The binder covers a mostly helical surface of an acyl carrier protein from Actinomadura, where nonpolar side chains lie among charged and polar ones. It is a nanobody, and it meets this surface with its CDR loops and part of its framework.

Target sequence: MQEHTRQRPTSEALRAMVAEIMEIDVGEVTPEASFPTDLGMDSLQKTAVVVAMEQRFGVTLAPEQAAEARSVDDLLRLVGGEV

Starting nanobody: QVQLQESGGGLVQAGGSLRLSCAASGNVSNVLVMGWYRQAPGKERELVASITTGGVTDYADSVKGRFTISRDNAKNTVYLQMNSLKPEDTAVYYCAALVLRRPPYDPGGYKYKFYWGQGTQVTVSS

Computed backbone of the complex, before any changes:
Amino acid sequence: MQEHTRQRPTSEALRAMVAEIMEIDVGEVTPEASFPTDLGMDSLQKTAVVVAMEQRFGVTLAPEQAAEARSVDDLLRLVGGEV
Amino acid sequence: QVQLQESGGGLVQAGGSLRLSCAASGNVSNVLVMGWYRQAPGKERELVASITTGGVTDYADSVKGRFTISRDNAKNTVYLQMNSLKPEDTAVYYCAALVLRRPPYDPGGYKYKFYWGQGTQVTVSS
């Protein structure tokens, strides 16, 4: 029922953003792929993803929750309102 | 475009200190994160420290407590203060910046690009 929120990210948009930042094929960035172990993401790249997500989609992620997120699915849960 | 210029490298005795600088020029308003990587001969490049435009920092475990990253927003410059240096810190240190570009008339076409400096050598002798 979240049809009106134009700034809410989709899995496709987040996957594309991660792939661009990591300079890898979007097919490697499955929604469940682990940022550190499957994608080899370092903390600078992870910080870049978080900052880009906040700027592009107008969201604010709690630093501790963002630090614990390890996949696109995890990031979506933080902003998708899974309460 | 963003151009990065490192300075401050050199030869130092173990236990000593160095301060690296990285001056960013060009279109710096879209820089999201800056940081330092290092690469020793025959090894893969590794992240050392990063800092956001908002001042949030992060460090590799191997340098926590010894290295401090900071930035001067007025000069578009980031610094790496390296204390208690060890021979294992010997490497070429590279400044890196992640920049966001938004193509006009294509909002789904966001483009992220890393820019790299030329590197500055740090050598720690025992």

All structures and outcomes described here are computed, and none is measured in an experiment. Residues are numbered sequentially along each chain, without an antibody numbering scheme.

One stretch of the target contributes M17, E20 and I21. Another runs from D42, in a loop, through the helical residues S43, L44, Q45, T47, A48, V51, A52, Q55 and R56. Each trial makes one or more swaps in the running best, which at first is the starting nanobody.

## Trial 1: positions 108 and 110

The binder's G108 has no steady contact with the target, while Y110 rests against target R56. What happens with G to A at position 108 and Y to L at position 110, both in CDR3?

Prediction: The pair is harmless but brings no gain, so the running best stays. A108 makes no lasting contact, and L110 only grazes target E20 and R56. The tyrosine's packing apparently counts for little.

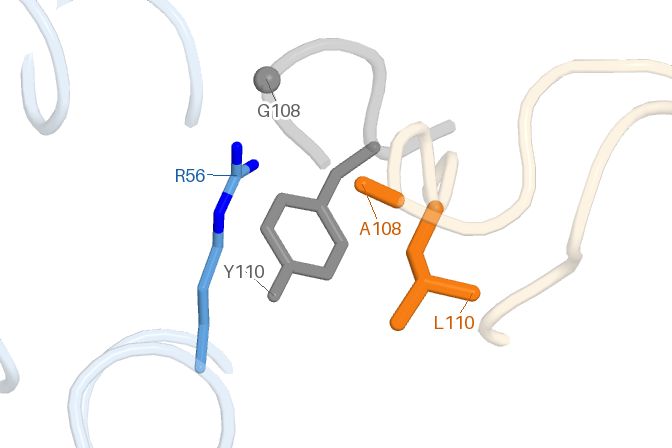
Y to L at position 110 and G to A at position 108, with old side chains in gray, new ones in orange and target R56 in blue. The close-ups each come from a single predicted structure, whose polar contacts are dashed; a bond that most other predictions lack is treated as absent in the text.

## Trial 2: position 114

In CDR3, F114 lies against target L44 and Q45. How does the design respond to F to I at position 114?

Prediction: This swap is harmful and is dropped. I114 only brushes target L44, and binder Y112 loses its contact with target M17. Isoleucine is also hydrophobic, but it probably lacks the reach and broad face of the ring.

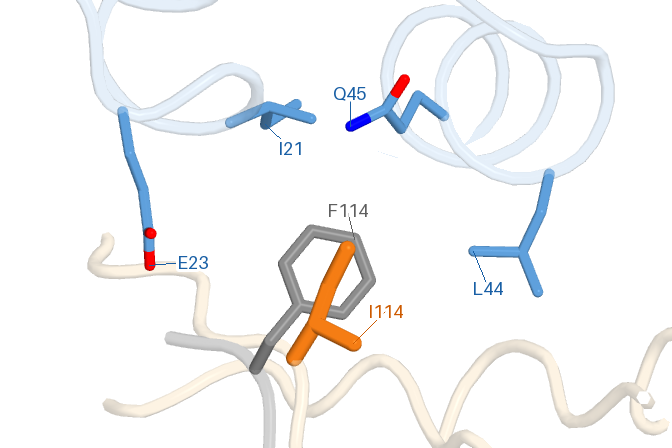
F to I at position 114, with target I21, E23, L44 and Q45.

## Trial 3: positions 98 and 111

Also in CDR3, L98 sits on target A48, and K111 just reaches target E20. What comes of L to W at position 98 together with K to R at position 111?

Prediction: Together they are harmful, and neither is kept. W98 touches target I21, A48 and A52, while R111 still only skims E20. Tryptophan may be too bulky despite its wider contacts, though the two swaps cannot be judged separately.

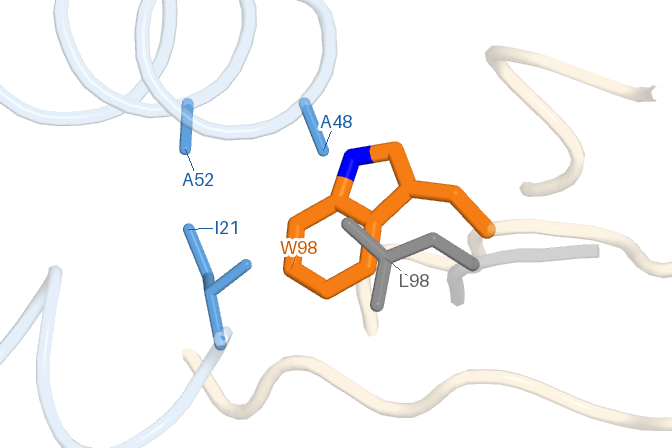
L to W at position 98, with target I21, A48 and A52.

## Trial 4: position 30

N30, in CDR1, has no stable partner on the target. Does N to W at position 30 make a difference?

Prediction: The swap is harmless, with no advantage, and the running best stands. W30 finds no partner either, so its large ring presumably adds nothing to the interface.

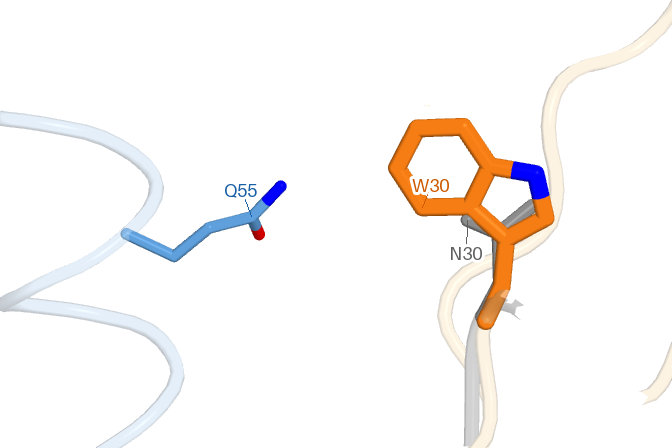
N to W at position 30, with target Q55.

## Trial 5: position 110

The binder's Y110 leans on target R56. What follows when Y to F at position 110 removes its hydroxyl?

Prediction: Losing the hydroxyl is neutral, and tyrosine stays. F110 gives up the packing on target R56 and lightly touches E20, again suggesting that this packing is dispensable.

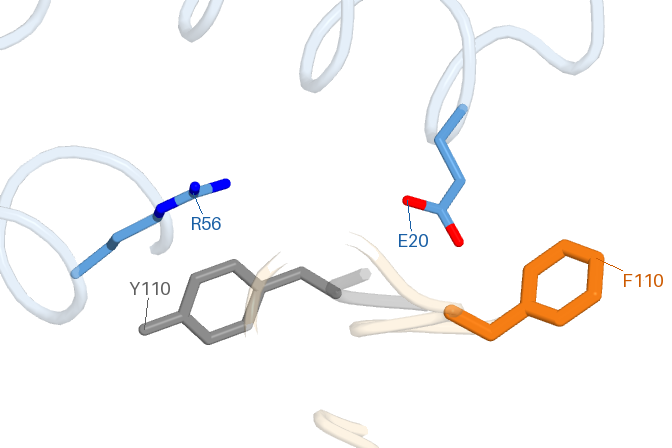
Y to F at position 110, with target E20 and R56.

## Trial 6: position 98

The binder's L98 has just target A48 as a partner. What does L to F at position 98 do?

Prediction: It is helpful, and this design becomes the running best. F98 spans target I21, A48 and A52. Elsewhere, binder L32 gains contact with target Q55, and binder L47 loses target D42. The flat, nonpolar ring probably fits over the small alanines while reaching the isoleucine, without the bulk of tryptophan.

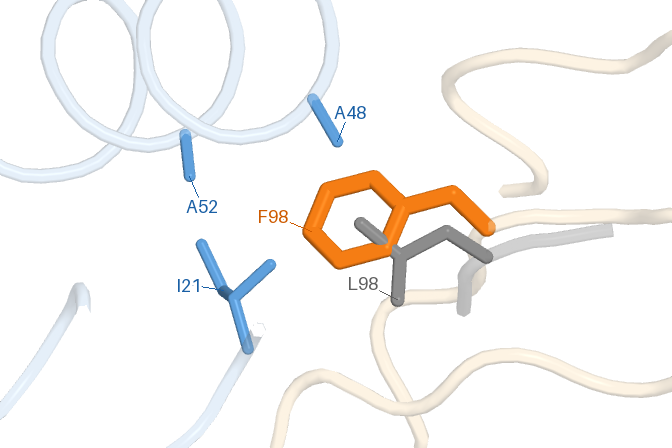
L to F at position 98, with target I21, A48 and A52.

## Trial 7: position 102

R102, in CDR3, makes no steady contact with the target. Does R to H at position 102 matter?

Prediction: The change is harmless but no improvement, so it is left behind. H102 also stays off the target, which may be why it matters so little, although binder L100 now settles against target Q55.

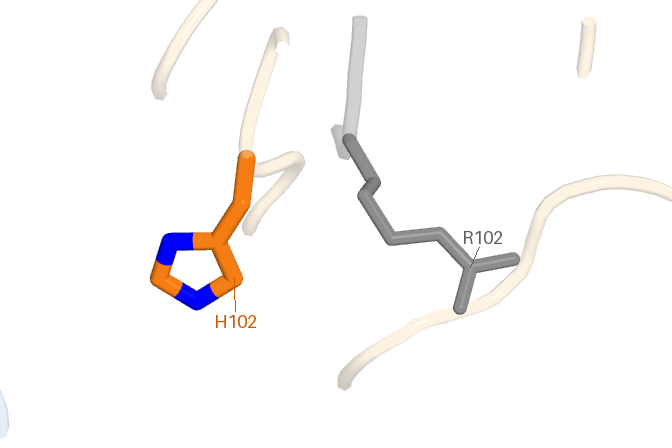
R to H at position 102, with no target residue near enough to draw.

## Trial 8: positions 100 and 109

Within CDR3, L100 grazes target Q55, and G109 has no lasting contact. What is the effect of L to M at position 100 with G to I at position 109?

Prediction: The combination is helpful, and both swaps enter the running best. M100 rests fully against target Q55, while I109 has no steady partner. Methionine's longer, flexible chain may reach the helix more easily, but isoleucine could also influence the loop's shape, so the credit belongs to the pair.

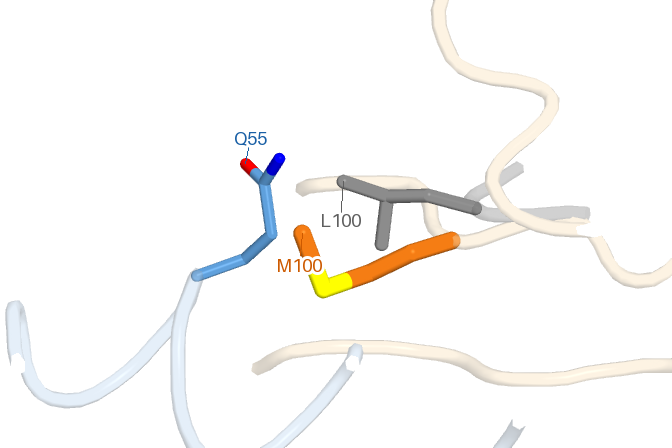
L to M at position 100, with target Q55.

## Trial 9: position 110

The ring of binder Y110 still lies on target R56. How does a small polar residue fare, with Y to N at position 110?

Prediction: Asparagine is harmless, and the running best is unchanged. N110 hardly reaches target R56, so the position does not seem to need a ring.

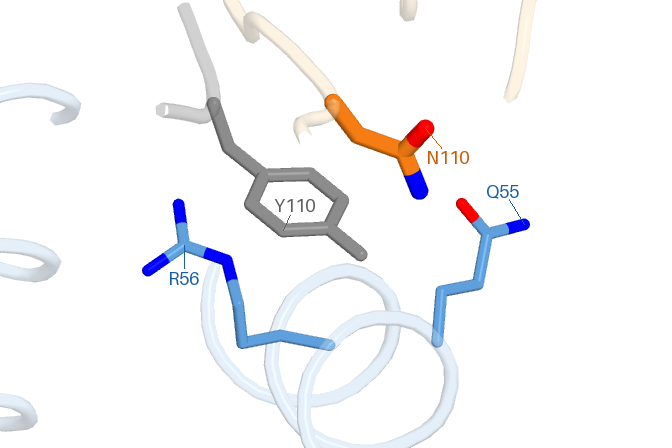
Y to N at position 110, with target Q55 and R56.

## Trial 10: position 108

The binder's G108 has no regular contact with the target. What if G to P at position 108 restricts its backbone?

Prediction: The effect is neutral, and glycine remains. P108 makes no steady contact either, and the interface appears not to depend on flexibility at this point.

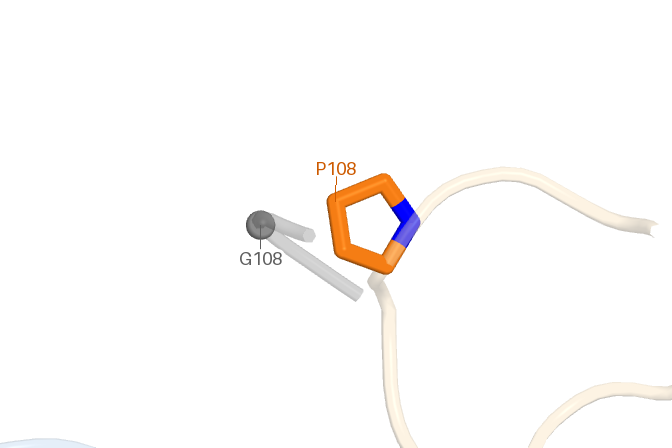
G to P at position 108, with the old binder laid onto the new pose and no target residue close enough to draw.

## Trial 11: position 98

The binder's F98 covers target I21, A48 and A52. Where does F to N at position 98 lead?

Prediction: The swap is harmful, so phenylalanine stays. N98 holds only target A48, which binder F114 ceases to touch. Binder L32 picks up target A52 and binder V33 picks up A48, without making up the loss. A short polar amide is probably a poor cover for this nonpolar patch.

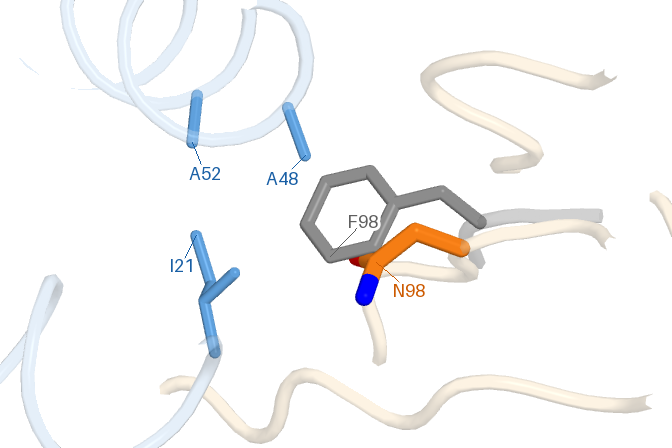
F to N at position 98, with target I21, A48 and A52.

## Trial 12: position 110

The binder's Y110 sits against the positively charged target R56. What does a negative charge do, with Y to D at position 110?

Prediction: Aspartate is harmless, yet offers no gain and is not adopted. D110 makes a backbone hydrogen bond with target R56, while binder Y112 loses contact with target E20. These changes may offset each other, or both may be minor.

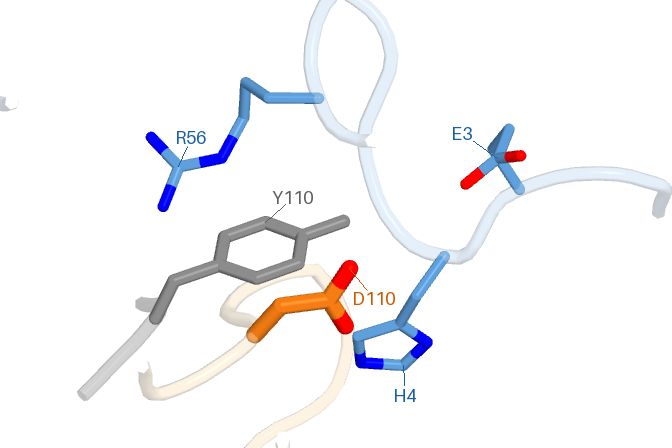
Y to D at position 110, with target E3, H4 and R56.

## Trial 13: position 34

M34, in CDR1, has no consistent contact with the target. What should we expect from M to Q at position 34?

Prediction: This swap is helpful and joins the running best. Q34 only brushes target L44, but binder L47 regains target D42 and binder M100 gains target A52 and R56, while binder F114 loses target A48. Glutamine's own contact does not explain the result, which may reflect a shift in how the nanobody sits.

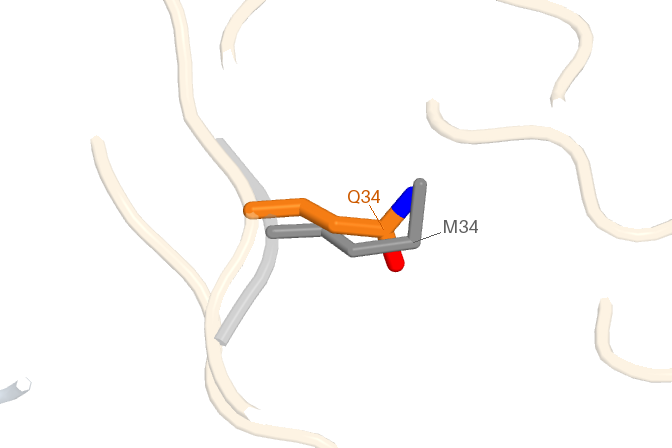
M to Q at position 34, with no target residue near enough to show.

## Trial 14: position 98

The ring of binder F98 contacts target I21, A48 and A52. What happens when F to Y at position 98 adds a hydroxyl?

Prediction: The addition is very harmful, and the running best keeps F98. Y98 hydrogen bonds to the backbone of target I21 and lies against I21, L44, Q45 and A48, leaving A52. Binder F114 loses target I21 and L44, and binder L47 loses target D42. Meanwhile, binder L32 gains target A48 and A52, and binder V33 gains A48. Accommodating the hydroxyl seems to redirect the ring into the area F114 covers, at a cost that the hydrogen bond does not repay.

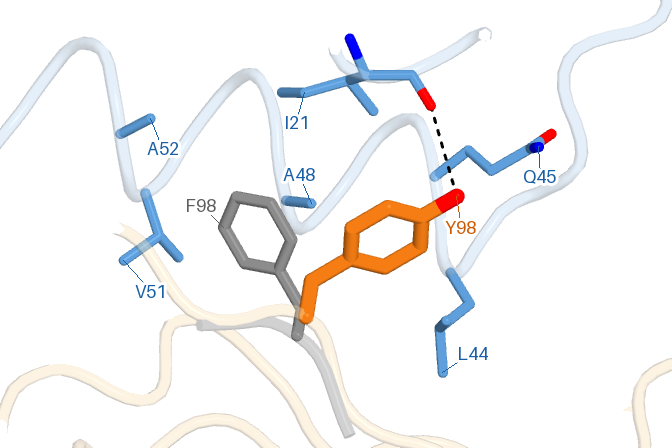
F to Y at position 98, with target I21, L44, Q45, A48, V51 and A52.

## Trial 15: positions 32 and 98

L32, in CDR1, touches target V51 and Q55, and binder F98 touches target I21, A48 and A52. How do L to A at position 32 and F to N at position 98 fare together?

Prediction: The pair is very harmful and is discarded. A32 retains only target V51, and N98 only A48. Binder V33 gains target A48, but target R56 loses both its packing with binder M100 and its hydrogen bond with binder Y112. Shrinking both side chains probably leaves the helix poorly covered. The drop exceeds that for N98 alone, but the running best has changed since then, so the share due to A32 is uncertain.

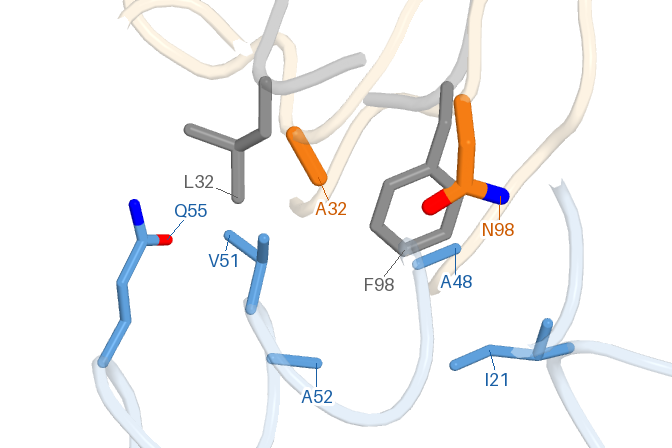
F to N at position 98 and L to A at position 32, with target I21, A48, V51, A52 and Q55.

## Trial 16: position 33

V33, in CDR1, nestles against target L44 and T47. What does one more carbon do, with V to I at position 33?

Prediction: The larger residue is harmful, and valine is retained. I33 adds target A48 to those contacts, but binder F98 loses target A52, and binder M100 and Y112 lose their packing and hydrogen bond, respectively, with target R56. The extra bulk may nudge the helix away from CDR3.

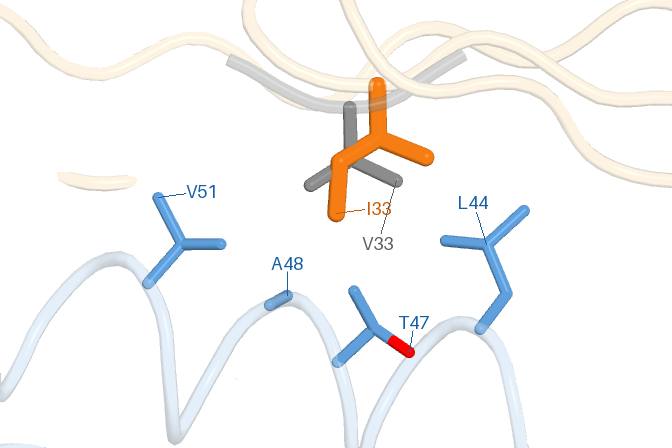
V to I at position 33, with target L44, T47, A48 and V51.

## What this target wants from a binder

The best design overall comes from trial 13 and carries M to Q at position 34, L to F at position 98, L to M at position 100 and G to I at position 109. Relative to the start, these swaps together are predicted to be very helpful, and the interface is modelled with confidence.

Final nanobody: QVQLQESGGGLVQAGGSLRLSCAASGNVSNVLVQGWYRQAPGKERELVASITTGGVTDYADSVKGRFTISRDNAKNTVYLQMNSLKPEDTAVYYCAAFVMRRPPYDPGIYKYKFYWGQGTQVTVSS

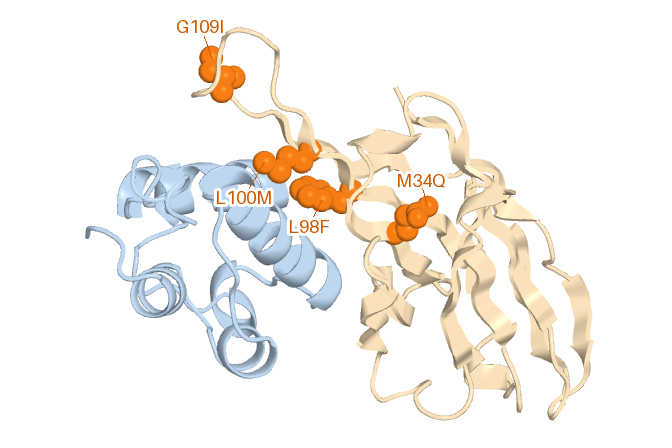
The whole final complex, with the target in pale blue, the binder in pale orange and side chains that differ from the start as orange spheres.

The predictions favor closely fitted nonpolar cover over target I21, L44, A48 and A52. At binder position 98, phenylalanine does best among the residues tried. At position 114, phenylalanine is preferred to isoleucine and covers target I21, L44 and Q45. Position 33 favors the compact valine against target L44 and T47.

Further along the helix, binder L32 meets target V51 and Q55, and binder M100 meets target A52 and R56. Sizeable hydrophobic side chains seem to suit both positions, though each is tested only in a pair, and M100 is favored together with I109. Binder Q34 is favored too, probably for an indirect reason.

Other modelled contacts are never tested by a swap. Binder Y37 and D58 hydrogen bond to target D42 and S43, respectively, and binder L47 and S50 help cover target L44. Binder Y112 lies across target M17, E20, I21 and A52 and hydrogen bonds to R56.

The predictions are indifferent to the swaps tried at binder positions 30, 102, 108 and 110. They argue against a small polar residue, a ring hydroxyl and possibly tryptophan at position 98, against losing the ring at 114, and against extra bulk at 33. They favor side chains that fill the nonpolar patch while leaving room for their neighbors to pack.